# Designing a minibinder for 2-amino-4-hydroxy-6-hydroxymethyldihydropteridine pyrophosphokinase

Target, from Marinilabiliaceae: MLNRIIISIGSNIDAHTHIDAAINLLAKHMQVEKMAPRLVTAPIGGIPQPDFVNTAVSGTTYESFNELNKNLKQIENQMGRDRSRPKFGPREIDLDILEWNDKIVDDDFTERDFLQKIYIHLKNK

Starting binder: MTYKEFAKLQEEYGEDLISIRMSLNKVAKAIVKEFGLSEEQQKKLFEIQVKVFDEIAEEIYEEHFG

The predicted pose of the binder on its target:
Amino acid sequence: MLNRIIISIGSNIDAHTHIDAAINLLAKHMQVEKMAPRLVTAPIGGIPQPDFVNTAVSGTTYESFNELNKNLKQIENQMGRDRSRPKFGPREIDLDILEWNDKIVDDDFTERDFLQKIYIHLKNK
Amino acid sequence: MTYKEFAKLQEEYGEDLISIRMSLNKVAKAIVKEFGLSEEQQKKLFEIQVKVFDEIAEEIYEEHFG
């Protein structure tokens, strides 16, 4: 069954390189149709660390919701398990399902202005 | 290719690889529309896109790092 999705993508370690890598890995699990602009945001909390770059991709998948979440977690682990890279504090990549078949499924959507901006861009032209 | 090889390729060619991916997607979309592919055929076409991309990525890697 074909499902319509939006995947949110965030990084604050070599962010543009990791975001490019994540999009290429996601493309094995979804047909990527649109890419949102990349927005810079301050990190949340008290730990000093680099700003985040946030974006999203929209498209379609034949995977179920649970299969897709499992694969997103596997991608995150693969990108964070490279022993030649720092593993402290900041994140190489964060991947979440933002929208599933026209329904927002990310609990942070209403609290995060950048998610709303990304969503508007992907839903408009 | 290994993840380390992939990461090295992404460092040098990440934007180019995304552009190649998006070009393959445009071709696939045109094929779906022109021939009116069924959902099963569209799924098979997607699998072909993934395989073709992997082949292109391997060729780029071997040409520049192999």

All structures and binding effects here come from calculation rather than experiment.

## Contacts along both binder helices

What does Glu39Met + Val50Thr do to the starting binder? In its second helix, the Glu39 backbone hydrogen-bonds to target Tyr62, and Val50 rests against target Lys28.

The pair is predicted to destabilize the complex. Met39 lies against target Leu2 and Tyr62, but Thr50 finds no lasting partner. Losing the hydrogen bond or the nonpolar contact with Lys28 could be responsible.

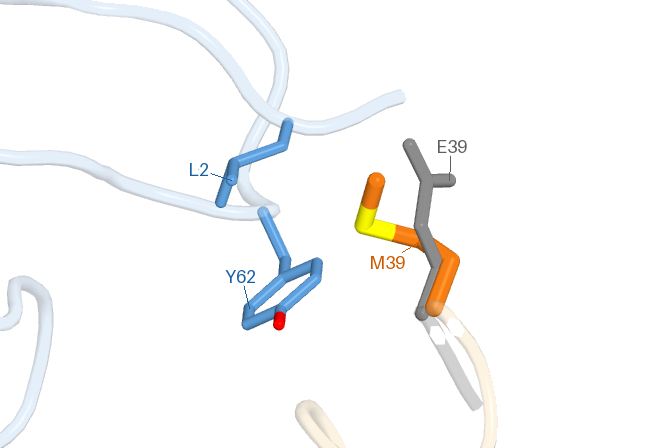
Glu39Met near target Leu2 and Tyr62, with the old side chain gray, the new one orange and target residues blue. Only one of the repeated predictions is pictured each time, with dashes for its possible hydrogen bonds; only those that persist from model to model count as bonds in the text.

How does Tyr3Phe + Gly14Ala + Ile18Val + Ala28Phe fare? On the first helix, Tyr3 meets target Gln78, Met79 and Asp82, and Ile18 meets Asp20, Ile23 and Met35. Gly14 grazes target Asp20 and Asn24, while Ala28 grazes Gln31.

This candidate ranks far lower and cannot be reliably placed on the target. Smaller anchors and added bulk may both spoil the fit, but no single mutation can be blamed.

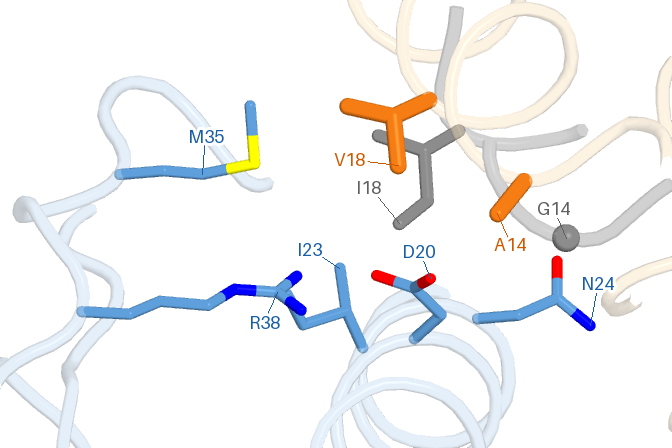
Ile18Val and Gly14Ala near target Asp20, Ile23, Asn24 and Met35.

What follows from Phe6Tyr + Ala7Phe + Met22Gln + Val50Ala? Phe6 sits against target Ala21, Asn24 and Leu25, Met22 against Met35, and Val50 against Lys28. Ala7 has no regular partner.

Predicted affinity decreases sharply, and the binding arrangement becomes uncertain. Three nonpolar contact residues turn more polar or smaller at once, which plausibly erodes the interface.

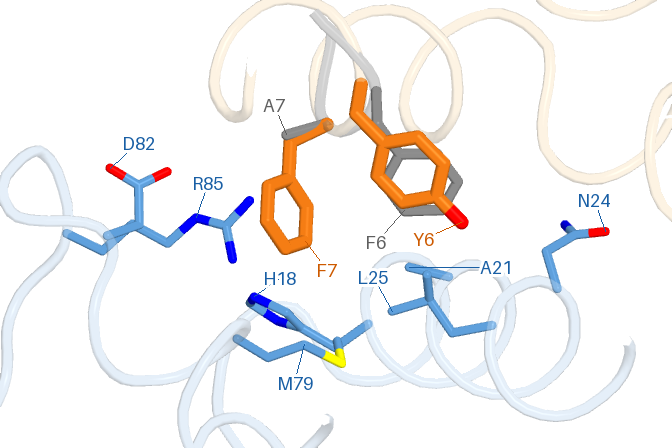
Phe6Tyr and Ala7Phe, overlaid on the earlier design's pose, near target Ala21, Asn24 and Leu25.

Does Ile18Leu alone matter, given that Ile18 touches target Asp20, Ile23 and Met35?

It is expected to hurt. Leu18 keeps only Ile23 of those partners, and the binder also loses Tyr3's contact with target Asp82 and Gln10's packing against Asn24. The two side chains are equal in size, so isoleucine's branching close to the backbone probably fits this patch better.

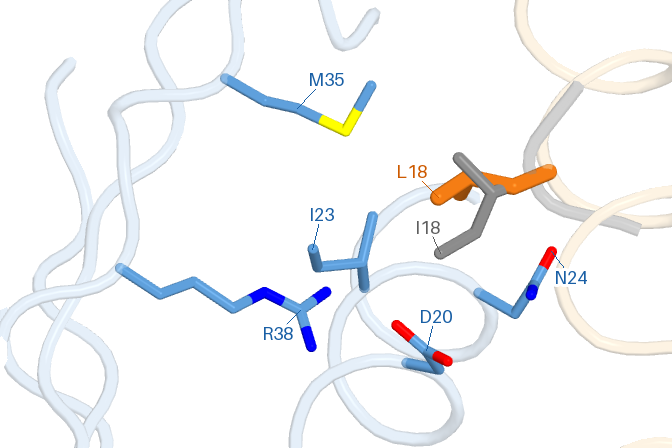
Ile18Leu beside target Asp20, Ile23 and Met35.

What happens with Gln42Trp, at a second-helix position that only brushes target Tyr62?

The mutation is predicted to destabilize the complex greatly. Trp42 reaches target Leu2, Gln31 and Tyr62, while on the other helix Tyr3 loses target Asp82 and Gln10's packing moves from Asn24 to Asp20. The large ring may shift the whole binder, although these contacts do not readily explain so large a penalty.

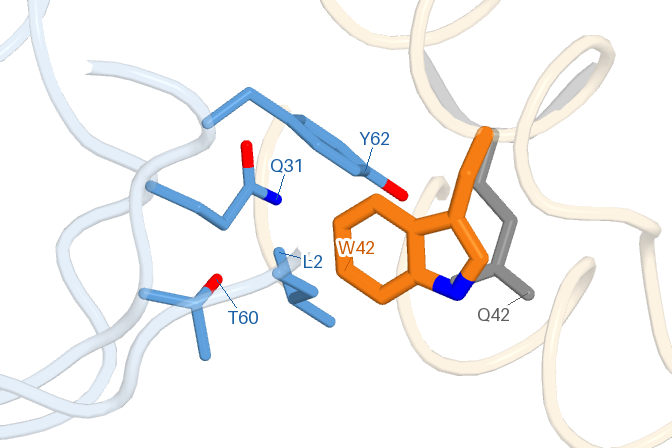
Gln42Trp among target Leu2, Gln31, Thr60 and Tyr62.

## Around the target's Asn24 to Met35 stretch

What is the effect of Met22Arg + Gln49Leu? Met22 lies against target Met35, and Gln49 hydrogen-bonds to target Gln31.

The candidate ranks much lower, with no dependable placement on the target. It puts a charge at a nonpolar contact and removes a hydrogen-bonding amide, and either could be costly.

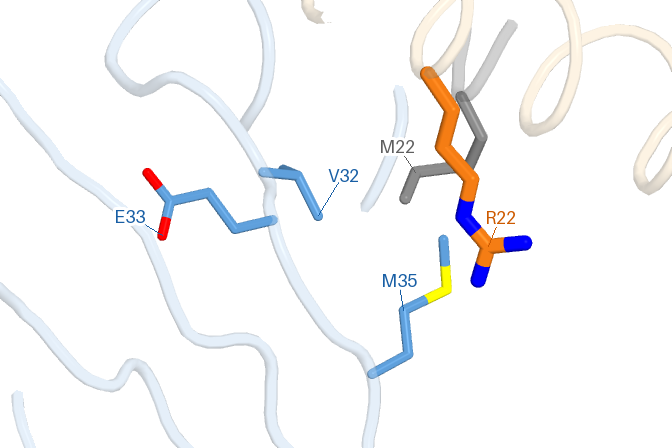
Met22Arg near target Val32, Glu33 and Met35.

How does the interface respond to Phe46Tyr? Phe46 nestles against target Lys28, Met30 and Gln31.

Predicted affinity decreases steeply. Tyr46 hydrogen-bonds to the backbone of target Ala27 and Met30 and still touches Met30 and Gln31, but leaves Lys28. In this setting, the new bonds may not repay the cost of stripping water from a hydroxyl and repositioning the ring.

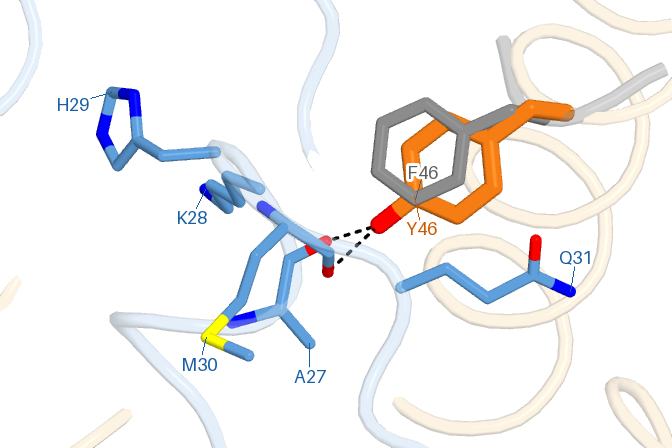
Phe46Tyr beside the target stretch from Ala27 to Gln31.

What does Arg21Gln change? Arg21, on the first helix, hydrogen-bonds to the backbone of target Asn24 and leans on Ala27.

It is predicted to stabilize the complex, and this candidate becomes the working design. Gln21 keeps the Ala27 contact without that hydrogen bond, while binder Asp54 gains a salt bridge to target Lys28. Removing a long, positive side chain near that lysine may ease both crowding and repulsion.

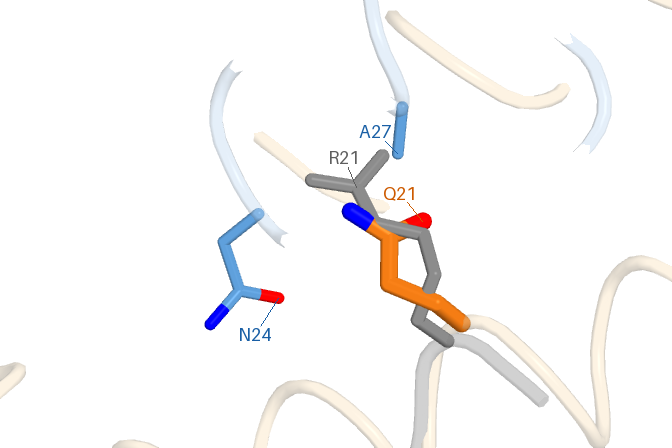
Arg21Gln next to target Asn24 and Ala27.

## The binder's N-terminal end and the target's Asn24 helix

What comes of Thr2Asn, in a loop where Thr2 makes no persistent contact with the target?

The ranking is essentially unchanged, so the working design keeps Thr2. Asn2 also stays clear of the target, which probably explains the indifference.

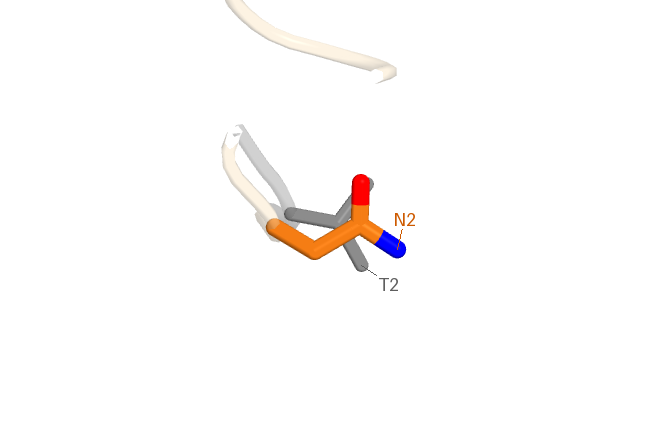
Thr2Asn, with no target residue near enough to draw.

How does Gly14Glu + Asn25Thr compare with the working design? The Gly14 backbone now hydrogen-bonds to target Asn24, and Asn25 bonds to the backbone of target Val32.

Predicted affinity increases, and both mutations are carried forward. Glu14 retains the backbone bond, adds a side-chain bond to Asn24 and touches target Asp20 and Ala21. Thr25 preserves the Val32 bond and packs against target Glu33. These additions may outweigh the contacts that binder Tyr3 and Phe6 lose, though neither mutation is tested alone.

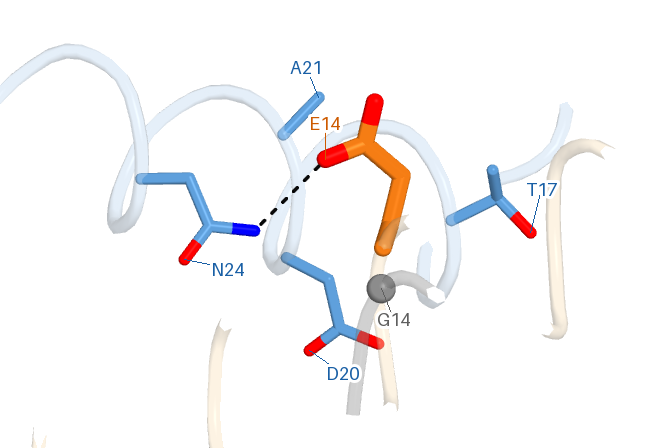
Gly14Glu near target Thr17, Asp20, Ala21 and Asn24.

What about Gln10Asn + Glu14Gly + Glu47Lys + His64Asn? Gln10 now only skims target Thr17, while Glu14 touches Asp20 and Ala21 and bonds to Asn24. Glu47 and His64 have no consistent target partners.

The combination ranks higher and becomes the working design. Asn10 meets target Ala21 and hydrogen-bonds to Asn24, Gly14 keeps its backbone bond, and Tyr3 regains target Gln78 and Met79. Lys47 and Asn64 remain outside the interface. The first helix may be better seated, but the credit cannot be divided. Since Glu14 proves dispensable here, Thr25 may have contributed to the earlier gain.

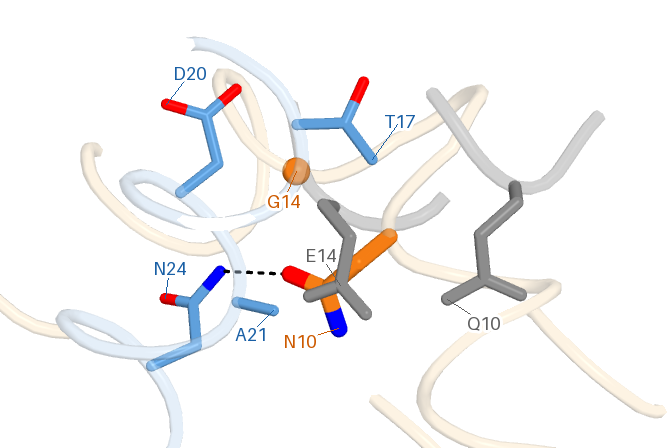
Glu14Gly and Gln10Asn near target Thr17, Asp20, Ala21 and Asn24.

What does Asn10Gly do, where Asn10 touches target Ala21 and bonds to Asn24?

This mutation is expected to hurt. Gly10 loses both interactions and merely grazes target Thr17 and Asp20, while Tyr3 picks up target His18 and Ala21. The short amide therefore seems useful, and glycine may also loosen the helix.

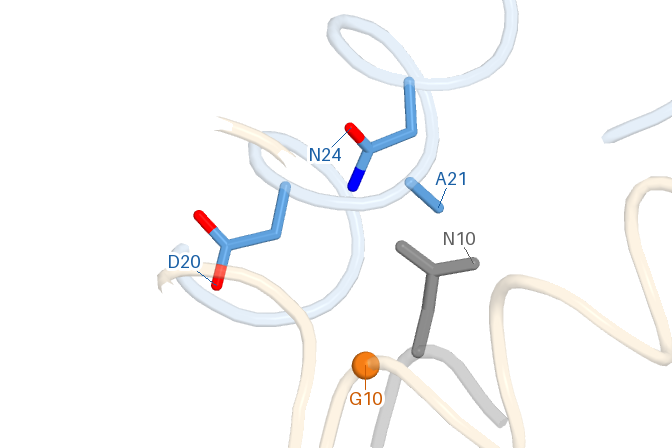
Asn10Gly facing target Asp20, Ala21 and Asn24.

## Around the target's Gln31, Glu33 and Tyr62

Where does Thr25Ile + Glu39Asp + Phe46Tyr + Asp54Glu rank? Thr25 touches target Gln31 and Val32 and bonds to the Val32 backbone, while Glu39 bonds to the backbone of target Met1. Phe46 contacts target Lys28 through Gln31 as well as Tyr62, and Asp54 now barely reaches Lys28.

It ranks about level with the working design and is not adopted. Ile25 retains only target Gln31, and Tyr46 only Gln31 and Tyr62. However, Asp39 hydrogen-bonds to target Tyr62 and Glu54 forms a salt bridge with Lys28. Gains may offset losses, and tyrosine's cost at 46 appears to depend on its surroundings.

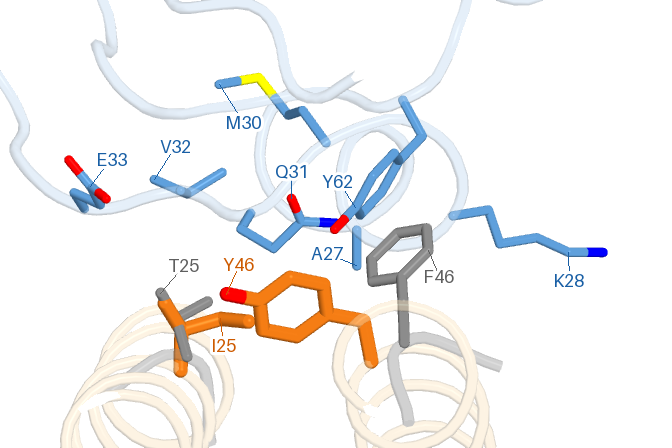
Phe46Tyr and Thr25Ile near target Lys28, Gln31, Val32 and Tyr62.

What results from Phe46Lys, which replaces the ring lying against target Lys28, His29, Met30, Gln31 and Tyr62?

Predicted affinity decreases. Lys46 hydrogen-bonds to the backbone of target Ala27 and Met30 but gives up the ring's packing. As with the lone tyrosine mutation, bonds to this backbone seem a poor trade for phenylalanine's fit.

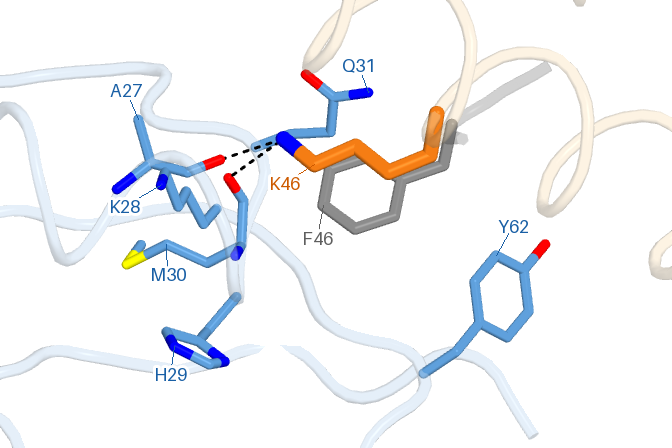
Phe46Lys near target Ala27, Lys28, Met30, Gln31 and Tyr62.

How does Leu17Met + Lys29Leu perform? Leu17 just brushes target Asn24. Lys29 hydrogen-bonds to target Gln31 and Thr60, packs against Gln31 and Glu33, and forms a salt bridge with Glu33.

The pair is expected to make little difference, and the working design stays as it is. Met17 remains marginal, and Leu29 keeps only the packing against Glu33. Lysine's polar links may be worth little overall, perhaps because water competes for them.

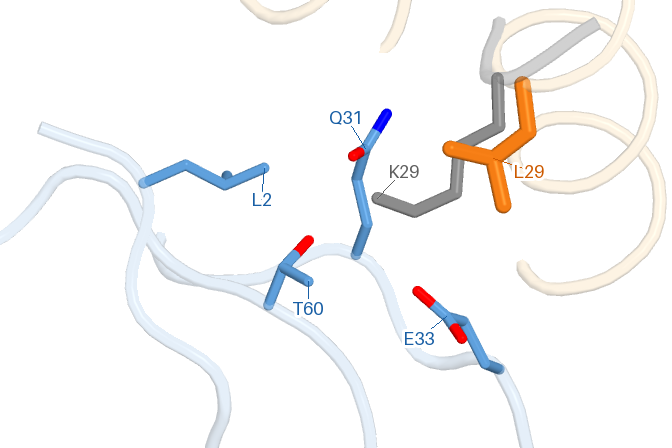
Lys29Leu near target Leu2, Gln31, Glu33 and Thr60.

What is the outcome of Phe6Leu + Lys29Ile? Phe6 covers target Ala21, Asn24 and Leu25, while Lys29 links to Gln31, Glu33 and Thr60.

The pair is predicted to destabilize the complex severely and is set aside. Leu6 touches only target Leu25, Ile29 only Glu33, and the backbones of binder Gly14 and Ile18 lose their bonds to target Asn24. Because leucine at 29 was tolerated, losing the Phe6 ring is the likelier cause, though isoleucine may contribute.

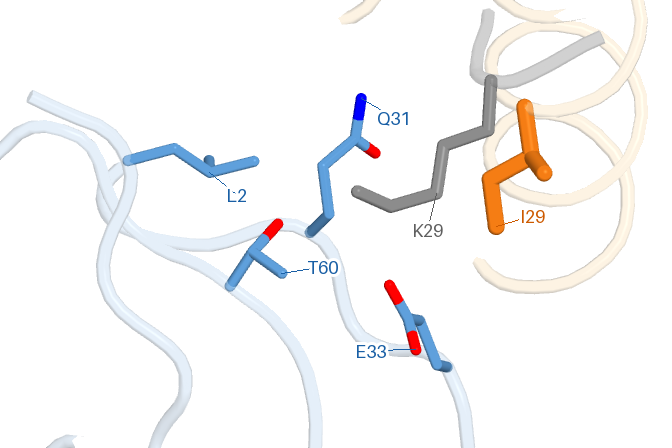
Lys29Ile near target Leu2, Gln31, Glu33 and Thr60.

## What this target wants from a binder

The best design overall carries Gln10Asn + Arg21Gln + Asn25Thr + Glu47Lys + His64Asn. It ranks far higher than the starting binder, and its interface is predicted with confidence.

Its sequence: MTYKEFAKLNEEYGEDLISIQMSLTKVAKAIVKEFGLSEEQQKKLFKIQVKVFDEIAEEIYEENFG

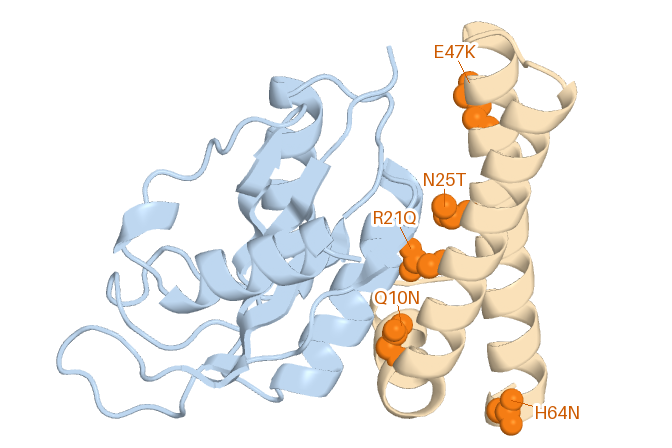
The whole final complex, with the target pale blue, the binder pale orange and side chains that differ from the start as orange spheres.

The predictions favor well-fitted nonpolar anchors on the binder: Ile18 against target Ile23 and Met35, and Phe46 against target Lys28 to Gln31 and Tyr62. Phe6 on target Ala21 and Leu25, Met22 on Met35 and Val50 on Lys28 also look worth keeping, though they were changed only in combinations.

Between these anchors, the predictions favor compact, neutral polar side chains. Binder Asn10 and Gln21 hydrogen-bond to target Asn24, as do the backbones of Gly14 and Ile18, while Thr25 bonds to the target's Val32 backbone. Binder positions 2, 17 and 29 appear more forgiving.

The changes to avoid, by these predictions, are glycine at binder position 10, leucine at 18, a return to arginine at 21, tryptophan at 42, and tyrosine or lysine alone at 46. Extra hydrogen bonds or bulk are not expected to help when they disturb the existing fit.